An aspartate on one helix marked the binding site on the target, a helix-turn-helix transcriptional regulator from Alphaproteobacteria. Around it lay small and hydrophobic side chains, bordered by other charged residues. The binder was an antibody Fv. All structures and binding outcomes came from prediction, and none was measured.

Target sequence: MPKVADTSEHERDLGKLGDAIRARRQALKVSQEALADAAGINRTHMGEVERGKRNISFMSIVKIATAMDAKASDIIAEAGL

Starting design: VH: QVQLQESGPGLVKPSETLSLTCTVSGFSVSSSPVHWVRQAPGKGLEWLGVIFIDGEAKYNTPFTSRLTISVDTSKNQFSLKLSSVTAADTAVYYCARRALISLDHWGQGTLVTVSS VL: EIVLTQSPDFQSVTPKEKVTITCRASQSVEHLLHWYQQKPDQSPKLLIKHASTLESGIPSRFSGSGSGTDFTLTINSLEAEDAATYYCQQGLIRPYTFGQGTKLEIK

Backbone model:
Amino acid sequence: MPKVADTSEHERDLGKLGDAIRARRQALKVSQEALADAAGINRTHMGEVERGKRNISFMSIVKIATAMDAKASDIIAEAGL
Amino acid sequence: QVQLQESGPGLVKPSETLSLTCTVSGFSVSSSPVHWVRQAPGKGLEWLGVIFIDGEAKYNTPFTSRLTISVDTSKNQFSLKLSSVTAADTAVYYCARRALISLDHWGQGTLVTVSS
Amino acid sequence: EIVLTQSPDFQSVTPKEKVTITCRASQSVEHLLHWYQQKPDQSPKLLIKHASTLESGIPSRFSGSGSGTDFTLTINSLEAEDAATYYCQQGLIRPYTFGQGTKLEIK
């Protein structure tokens, strides 16, 4: 059975992923709206993803990475995951 | 070597459907979005639409009722269909790969003439 | 829809001169403005991305500047091979739009 600590760790992991995505987007000087549009994902979801408030699917990670001309594996590594 | 190549019939009759294929090599259809852009003879570039790596397509507003962009992952190909064509649809049609939000690799283009 | 207006539409230029082409957007496109070169009977070729970043393999005589609504493509010391039509394109919001083009010819 999942423990409270396990749930908290998943929230921290989503936060790390969101931070890695935000860092790359900010380095490219691209707004959240422009990145969401380029990736083909919902604009509201992009903000939630960057703040670690959405359990992002793997396909969405790939779409976001592709839009930034990056590999999903590189973004995950940058997140420390 | 990233390459894109458009193909299809060069002549289409008015009111019929224009159908094109973009064959790609050097990358997978599932690894980069592909855009379609056209250019009427002697005129500028017009963005038609994009297909994303999950197969969802988005179209320029004037084309939303007539344009379908799709992908066949088994053939590493993209397709464009434009229905109810008129002489105004005569153009060179390009497919192009997206890098971020710029189009870094373009096919050579294929001319489609709409004429009786 | 974001309208991009280029100036001039056409320019006949002498080799070695500096050439400036402008692109004005109807609303801010931030830095998401790209420049393409198209020679006769060829597909467009990406020159500059994100307003000012030179694409790999493009000669350093090409440069871009600007942000928001006003952008400039500059060719320092024009060469004969630069005779082409140049397009700006915004990548901020779908539908992605192009400027009407600027044709450069060599005198």
């Amino acid at each position: 059975m999942p423990k409270v600590a396990d749930t908290s760790e998943h929230e921290r992991d989503l936060g790390k992923l969101g931070d890695a995505i935000r860092a790359r987007r900010q380095a490219l000087k691209v707004s959240q709206e422009a990145l969401a549009d380029a990736a083909g994902i919902n604009r509201t979801h992009m903000g939630e993803v960057e703040r670690g408030k959405r359990n992002i699917s793997f396909m969405s990670i790939v779409k976001i990475a592709t839009a930034m001309d990056a590999k999903a594996s590189d973004i995950i590594a940058e997140a420390g995951l | 070597q990233v390459q894109l190549q458009e193909s299809g019939p060069g002549l289409v009759k008015p009111s019929e459907t224009l159908s094109l294929t973009c064959t790609v090599s050097g990358f997978s259809v599932s690894s980069s979005p592909v855009h379609w852009v056209r250019q009427a003879p002697g005129k500028g570039l017009e963005w038609l639409g994009v297909i994303f790596i999950d197969g969802e397509a988005k179209y320029n507003t004037p084309f939303t009722s007539r344009l379908t962009i799709s992908v066949d992952t088994s053939k590493n190909q993209f397709s464009l269909k434009l229905s109810s064509v008129t002489a105004a649809d005569t153009a060179v049609y390009y497919c192009a790969r997206r890098a971020l939000i710029s189009l870094d690799h373009w096919g050579q283009g294929t001319l489609v003439t709409v004429s009786s | 829809e974001i309208v991009l207006t280029q100036s001039p539409d056409f320019q006949s230029v002498t080799p070695k001169e500096k050439v400036t082409i402008t692109c004005r957007a109807s609303q801010s496109v931030e830095h998401l403005l790209h420049w393409y070169q198209q020679k006769p009977d060829q597909s467009p070729k990406l020159l500059i991305k994100h307003a000012s970043t030179l694409e790999s393999g493009i000669p350093s005589r090409f440069s871009g500047s600007g942000s928001g609504t006003d952008f400039t493509l500059t060719i320092n010391s024009l060469e004969a091979e630069d005779a082409a039509t140049y397009y700006c394109q915004q990548g901020l919001i779908r539908p992605y739009t192009f400027g009407q083009g600027t044709k450069l010819e060599i005198k």

Numbering is sequential along each chain. Binder residues are marked VH or VL, and unmarked residues belong to the target. In the starting model, VL Arg94 and VL Tyr96 held the aspartate, Asp37. CDR-H3 lay against Leu28, Ala38 and Met68, while CDR-H2 covered Ala39, Gly40 and the helix face from Met59 to Thr66.

The first variant, VH R98E + VL R94F, replaced two arginines. VH Arg98 had hydrogen-bonded to the Ala38 backbone, and VL Arg94 had held Asp37 through a salt bridge and backbone hydrogen bonds. Put simply, the pair was predicted to make the binder stick far less tightly. The variant could not be placed reliably on the target. Losing positive charge near Asp37 was a likely cause, although the two effects could not be separated.

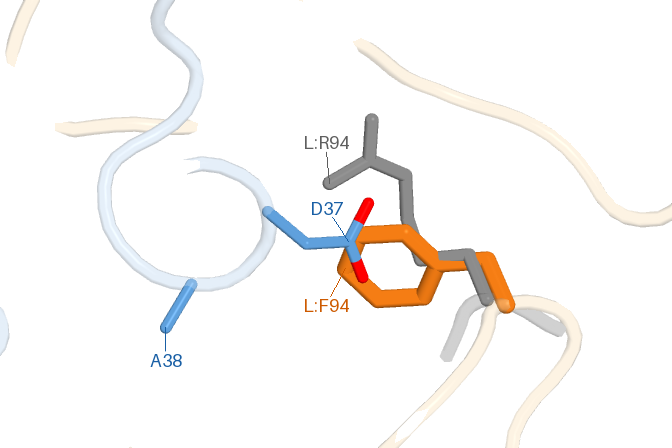
VL R94F laid onto the earlier design's pose near Asp37 and Ala38, with the old side chain gray, the new one orange and target residues blue. The close-ups each come from a single predicted structure, whose polar contacts are dashed; the description keeps to bonds found in a majority of the models.

VL Y96N replaced the CDR-L3 tyrosine that hydrogen-bonded to Asp37. The change seemed to hurt predicted binding, and no dependable binding geometry emerged. Asparagine can also donate a hydrogen bond, but it was probably too short to reach the carboxylate.

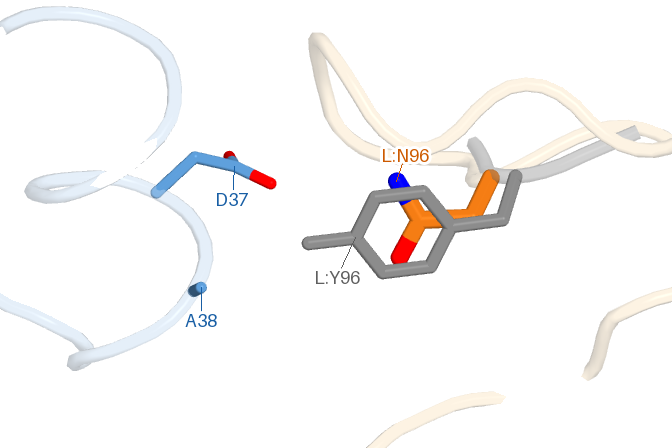
VL Y96N beside target Asp37 and Ala38.

VL R94D reversed the charge of the residue salt-bridged to Asp37. Under this substitution, computed affinity moved downward, and the starting design was retained. The binder's position was uncertain, but an acid facing Asp37 would be expected to turn attraction into repulsion.

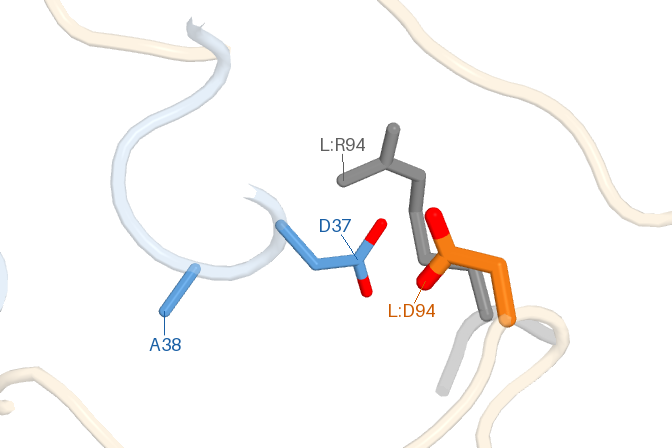
VL R94D laid onto the earlier design's pose, with target Asp37 and Ala38.

VH P33T replaced a CDR-H1 proline that grazed Thr66. Predicted affinity afterward stood above that of the starting design, and the variant became the best design so far. The threonine only brushed Ala38, so contacts did not explain the gain. Removing the proline's backbone constraint may have let the loop settle more favorably.

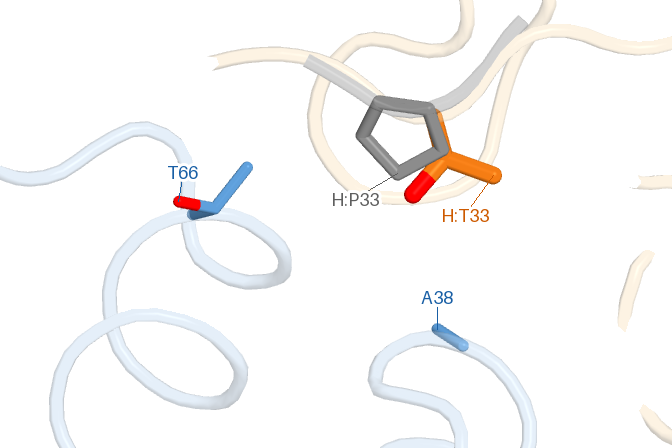
VH P33T with target Ala38 and Thr66.

VH E56D shortened a CDR-H2 acid that had marginal contact with Gly40. In short, the binder was expected to stick about as tightly as before, and the substitution was not kept. The aspartate made no lasting target contact, consistent with a peripheral position that tolerated either acid.

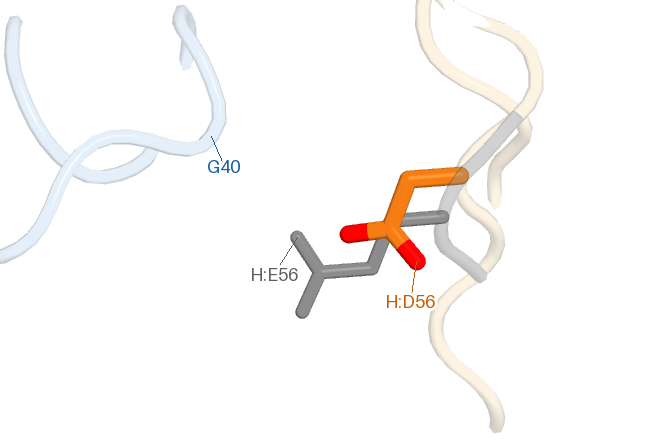
VH E56D near target Gly40.

VH S32F put an aromatic ring in place of a CDR-H1 serine that lightly touched Thr66. The change appeared to hurt modelled binding severely and was dropped. No reliable complex was obtained. The ring may have crowded the target or distorted its own loop.

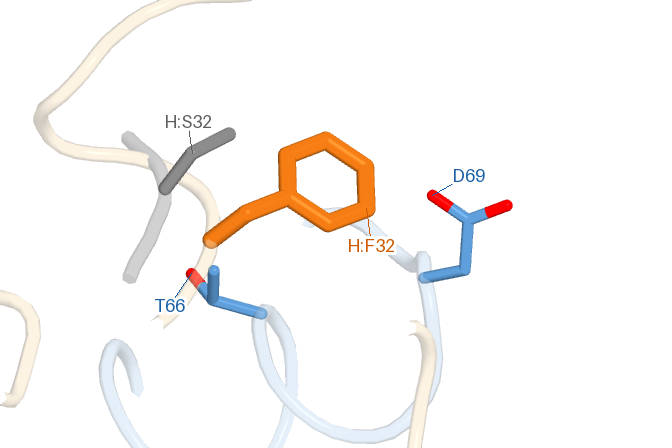
VH S32F with target Thr66 and Asp69.

VL I93S replaced a CDR-L3 isoleucine that rested against Glu33. With this substitution, predicted affinity rose, and the serine was carried forward. It made only glancing contact with Asp37 and Arg43. A small polar group plausibly suited these charged surroundings better than a branched hydrocarbon.

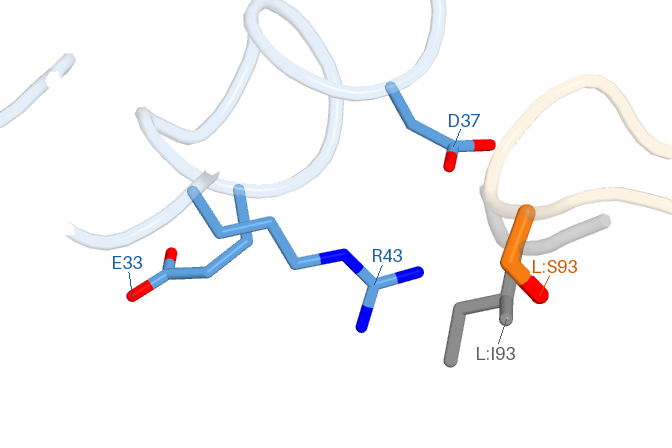
VL I93S among target Glu33, Asp37 and Arg43.

VH S31D + VL R94Q altered a serine at the edge of Thr66 and the arginine paired with Asp37. Computed affinity stood below that of the best design so far. VH Asp31 still only grazed Thr66, while VL Gln94 kept a hydrogen bond to the Asp37 backbone but had no salt bridge. The missing charge was the likelier cause, in line with the earlier replacements of VL Arg94, though the VH substitution may have contributed.

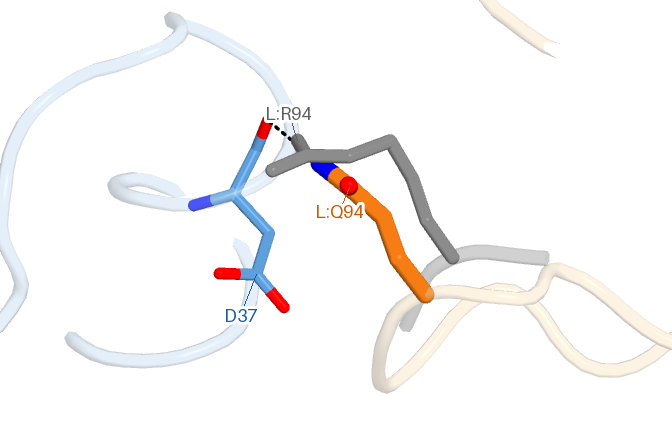
VL R94Q beside target Asp37.

VH F52I + VL L32F changed a CDR-H2 phenylalanine lying on Ala39 and Gly40 and a CDR-L1 leucine that skimmed Val30 and Ala34. Put plainly, the pair was predicted to loosen binding greatly, and it was discarded. The model did not settle on a trustworthy arrangement. Isoleucine may have covered the flat alanine and glycine surface poorly, or the new VL ring may have been too bulky.

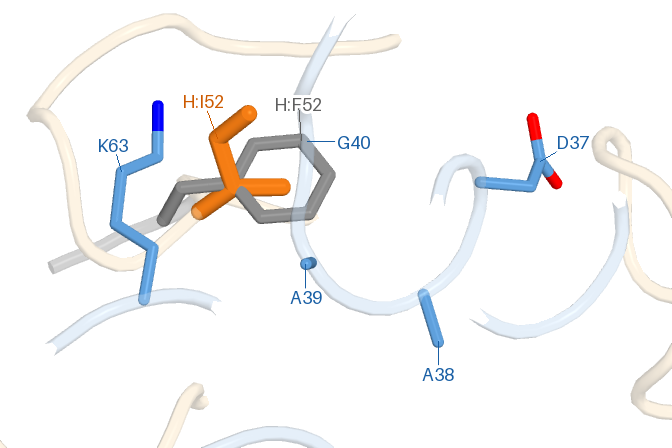
VH F52I laid onto the earlier design's pose, with target Asp37, Ala38, Ala39, Gly40 and Lys63.

VH I101F enlarged a CDR-H3 residue that sat against Ala38. The change seemed to help predicted binding and was kept. The phenylalanine reached Val30 and Leu35 as well as Ala38, suggesting that it filled a hydrophobic patch more completely. Elsewhere, VH Arg98 regained the Ala38 backbone hydrogen bond seen in the starting model, and VH Ile53 lost a contact with Met59.

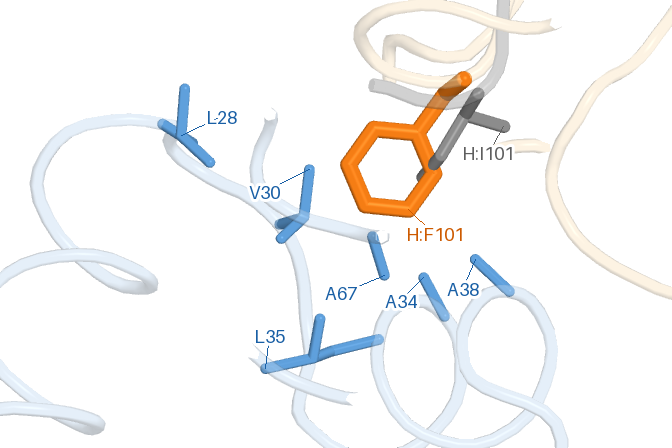
VH I101F with target Leu28, Val30, Ala34, Leu35, Ala38 and Ala67.

VH S31T + VL E30Y replaced the serine bordering Thr66 and a CDR-L1 glutamate hydrogen-bonded to the target's Ser31. Under this pair, modelled affinity fell sharply. VH Thr31 remained marginal, VL Tyr30 found no stable partner, and Asp37 lost both its salt bridge to VL Arg94 and its hydrogen bond to VL Tyr96. The new tyrosine may have displaced the VL loops, but it was not tested alone.

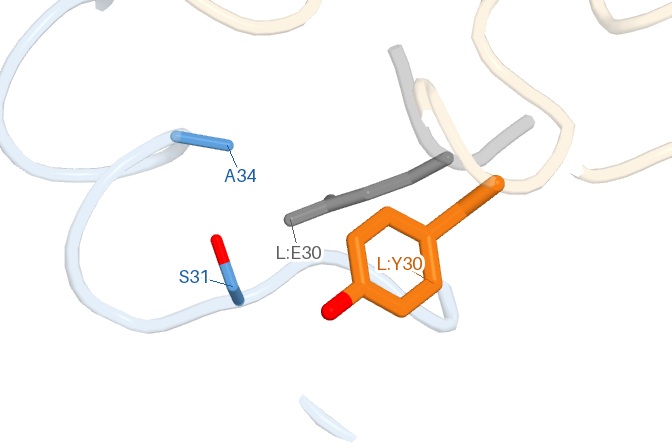
VL E30Y near target Ser31 and Ala34.

VH R98T + VL S93D changed the arginine bonded to the Ala38 backbone and the serine just touching Asp37. Predicted affinity stood far below that of the best design so far. VH Thr98 made no persistent contact. VL Asp93 formed a salt bridge with Arg43 but lay close to the like-charged Asp37. The bond from VL Glu30 to target Ser31 disappeared, as did the VL Arg94 salt bridge and VL Tyr96 hydrogen bond to Asp37. Repulsion and the shortened VH side chain could each have outweighed the new ion pair.

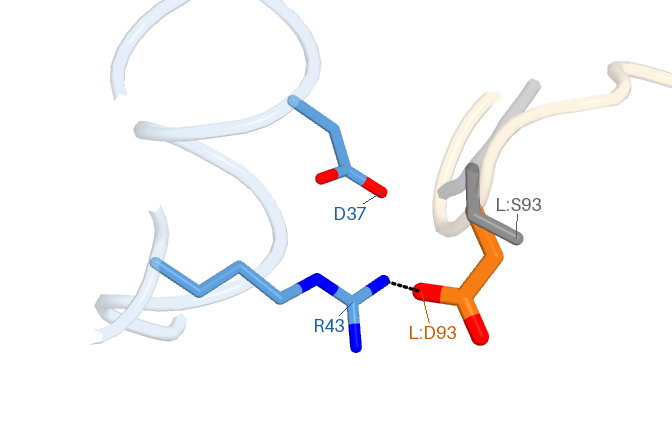
VL S93D with target Asp37 and Arg43.

VL Y96R put a positive charge in place of the tyrosine hydrogen-bonded to Asp37. Put simply, the binder was predicted to hold on much as before, and the tyrosine was retained. The arginine formed a salt bridge with Asp37, but VH Arg98 shifted from Ala38 to the backbones of Thr66 and Ala67, and VH Phe101 left Leu35. Unlike asparagine, arginine apparently had enough reach, although the rearrangement may have offset any benefit.

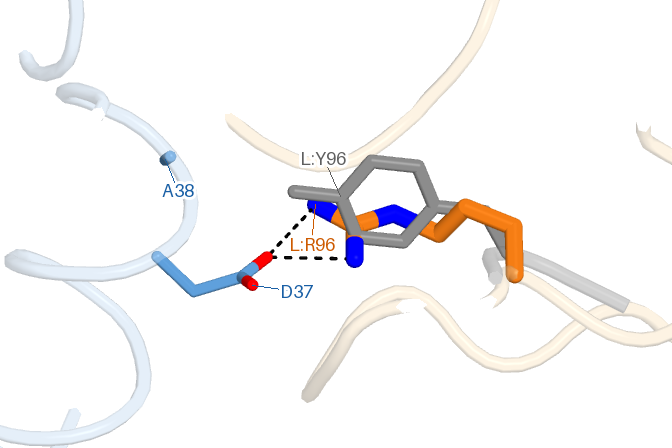
VL Y96R beside target Asp37 and Ala38.

VH A99R + VL L92H replaced a CDR-H3 alanine that scarcely reached Asp69 and a CDR-L3 leucine resting on Ala34. The change appeared to help computed binding, and both substitutions were carried forward. VH Arg99 lay against Asp69 and formed a salt bridge, while VL His92 preserved the Ala34 contact. The added ion pair was a plausible explanation, but neither substitution was examined separately.

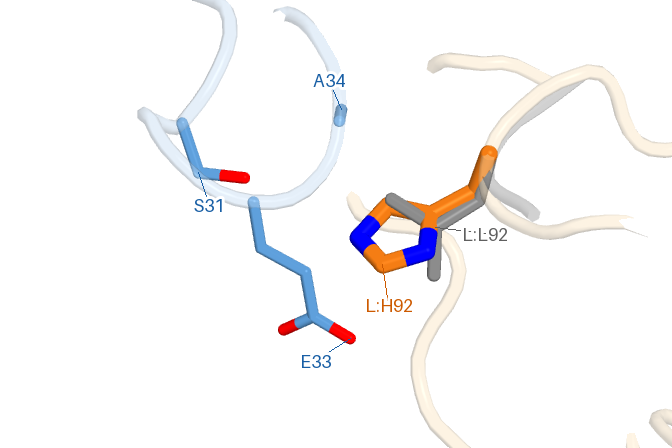
VL L92H with target Ser31, Glu33 and Ala34.

VH I53Y replaced a CDR-H2 isoleucine nestled against Val62, Lys63 and Thr66. Under this substitution, predicted affinity hardly moved, and the isoleucine stayed. The tyrosine contacted Met59 and Val62, and the VH Ser30 backbone gained a hydrogen bond to Thr66. However, VH Arg98 lost Ala38 and VH Phe101 lost Leu35, so gains and losses may have balanced.

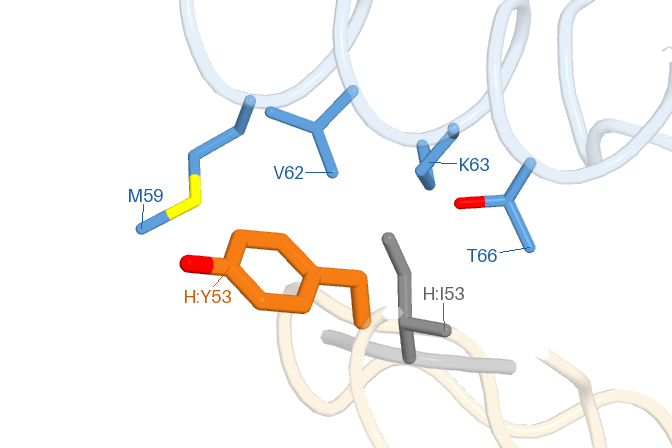
VH I53Y with target Met59, Val62, Lys63 and Thr66.

The best design overall carried VH P33T + A99R + I101F and VL L92H + I93S. Its predicted binding was far better than that of the starting design, and its interface was modelled with confidence.

Final design: VH: QVQLQESGPGLVKPSETLSLTCTVSGFSVSSSTVHWVRQAPGKGLEWLGVIFIDGEAKYNTPFTSRLTISVDTSKNQFSLKLSSVTAADTAVYYCARRRLFSLDHWGQGTLVTVSS VL: EIVLTQSPDFQSVTPKEKVTITCRASQSVEHLLHWYQQKPDQSPKLLIKHASTLESGIPSRFSGSGSGTDFTLTINSLEAEDAATYYCQQGHSRPYTFGQGTKLEIK

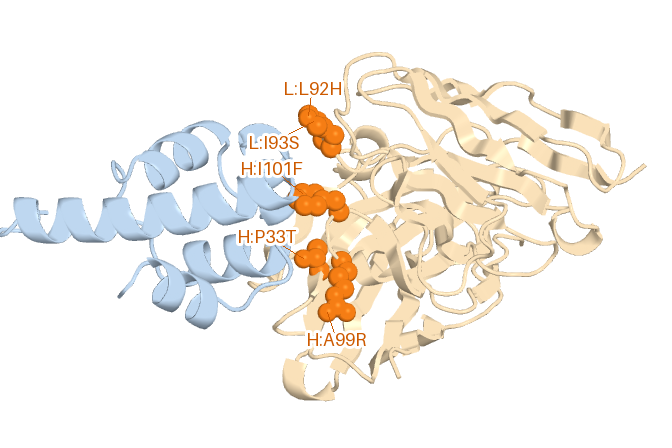
The final complex, with the target pale blue, the binder pale orange and side chains that differ from the start as orange spheres.

Taken together, the predictions favored a binder that held Asp37 with arginine at VL 94 and a long hydrogen-bond donor, tyrosine or arginine, at VL 96. They also favored phenylalanine at VH 101 over Val30, Leu35 and Ala38, a small neutral residue at VL 93, and threonine over proline at VH 33. Evidence from paired substitutions supported, less directly, a flat ring at VH 52, arginine at VH 98 for target backbone, arginine at VH 99 for Asp69 alongside histidine at VL 92, and glutamate at VL 30 for target Ser31. In the final model, VH Leu100 added hydrophobic contact with Leu28 and Met68, and acids at VH 54 and VH 56 paired with Lys63. The predictions disfavored removing positive charge or adding acids near Asp37, shortening VL 96, and placing a bulky ring at VH 32.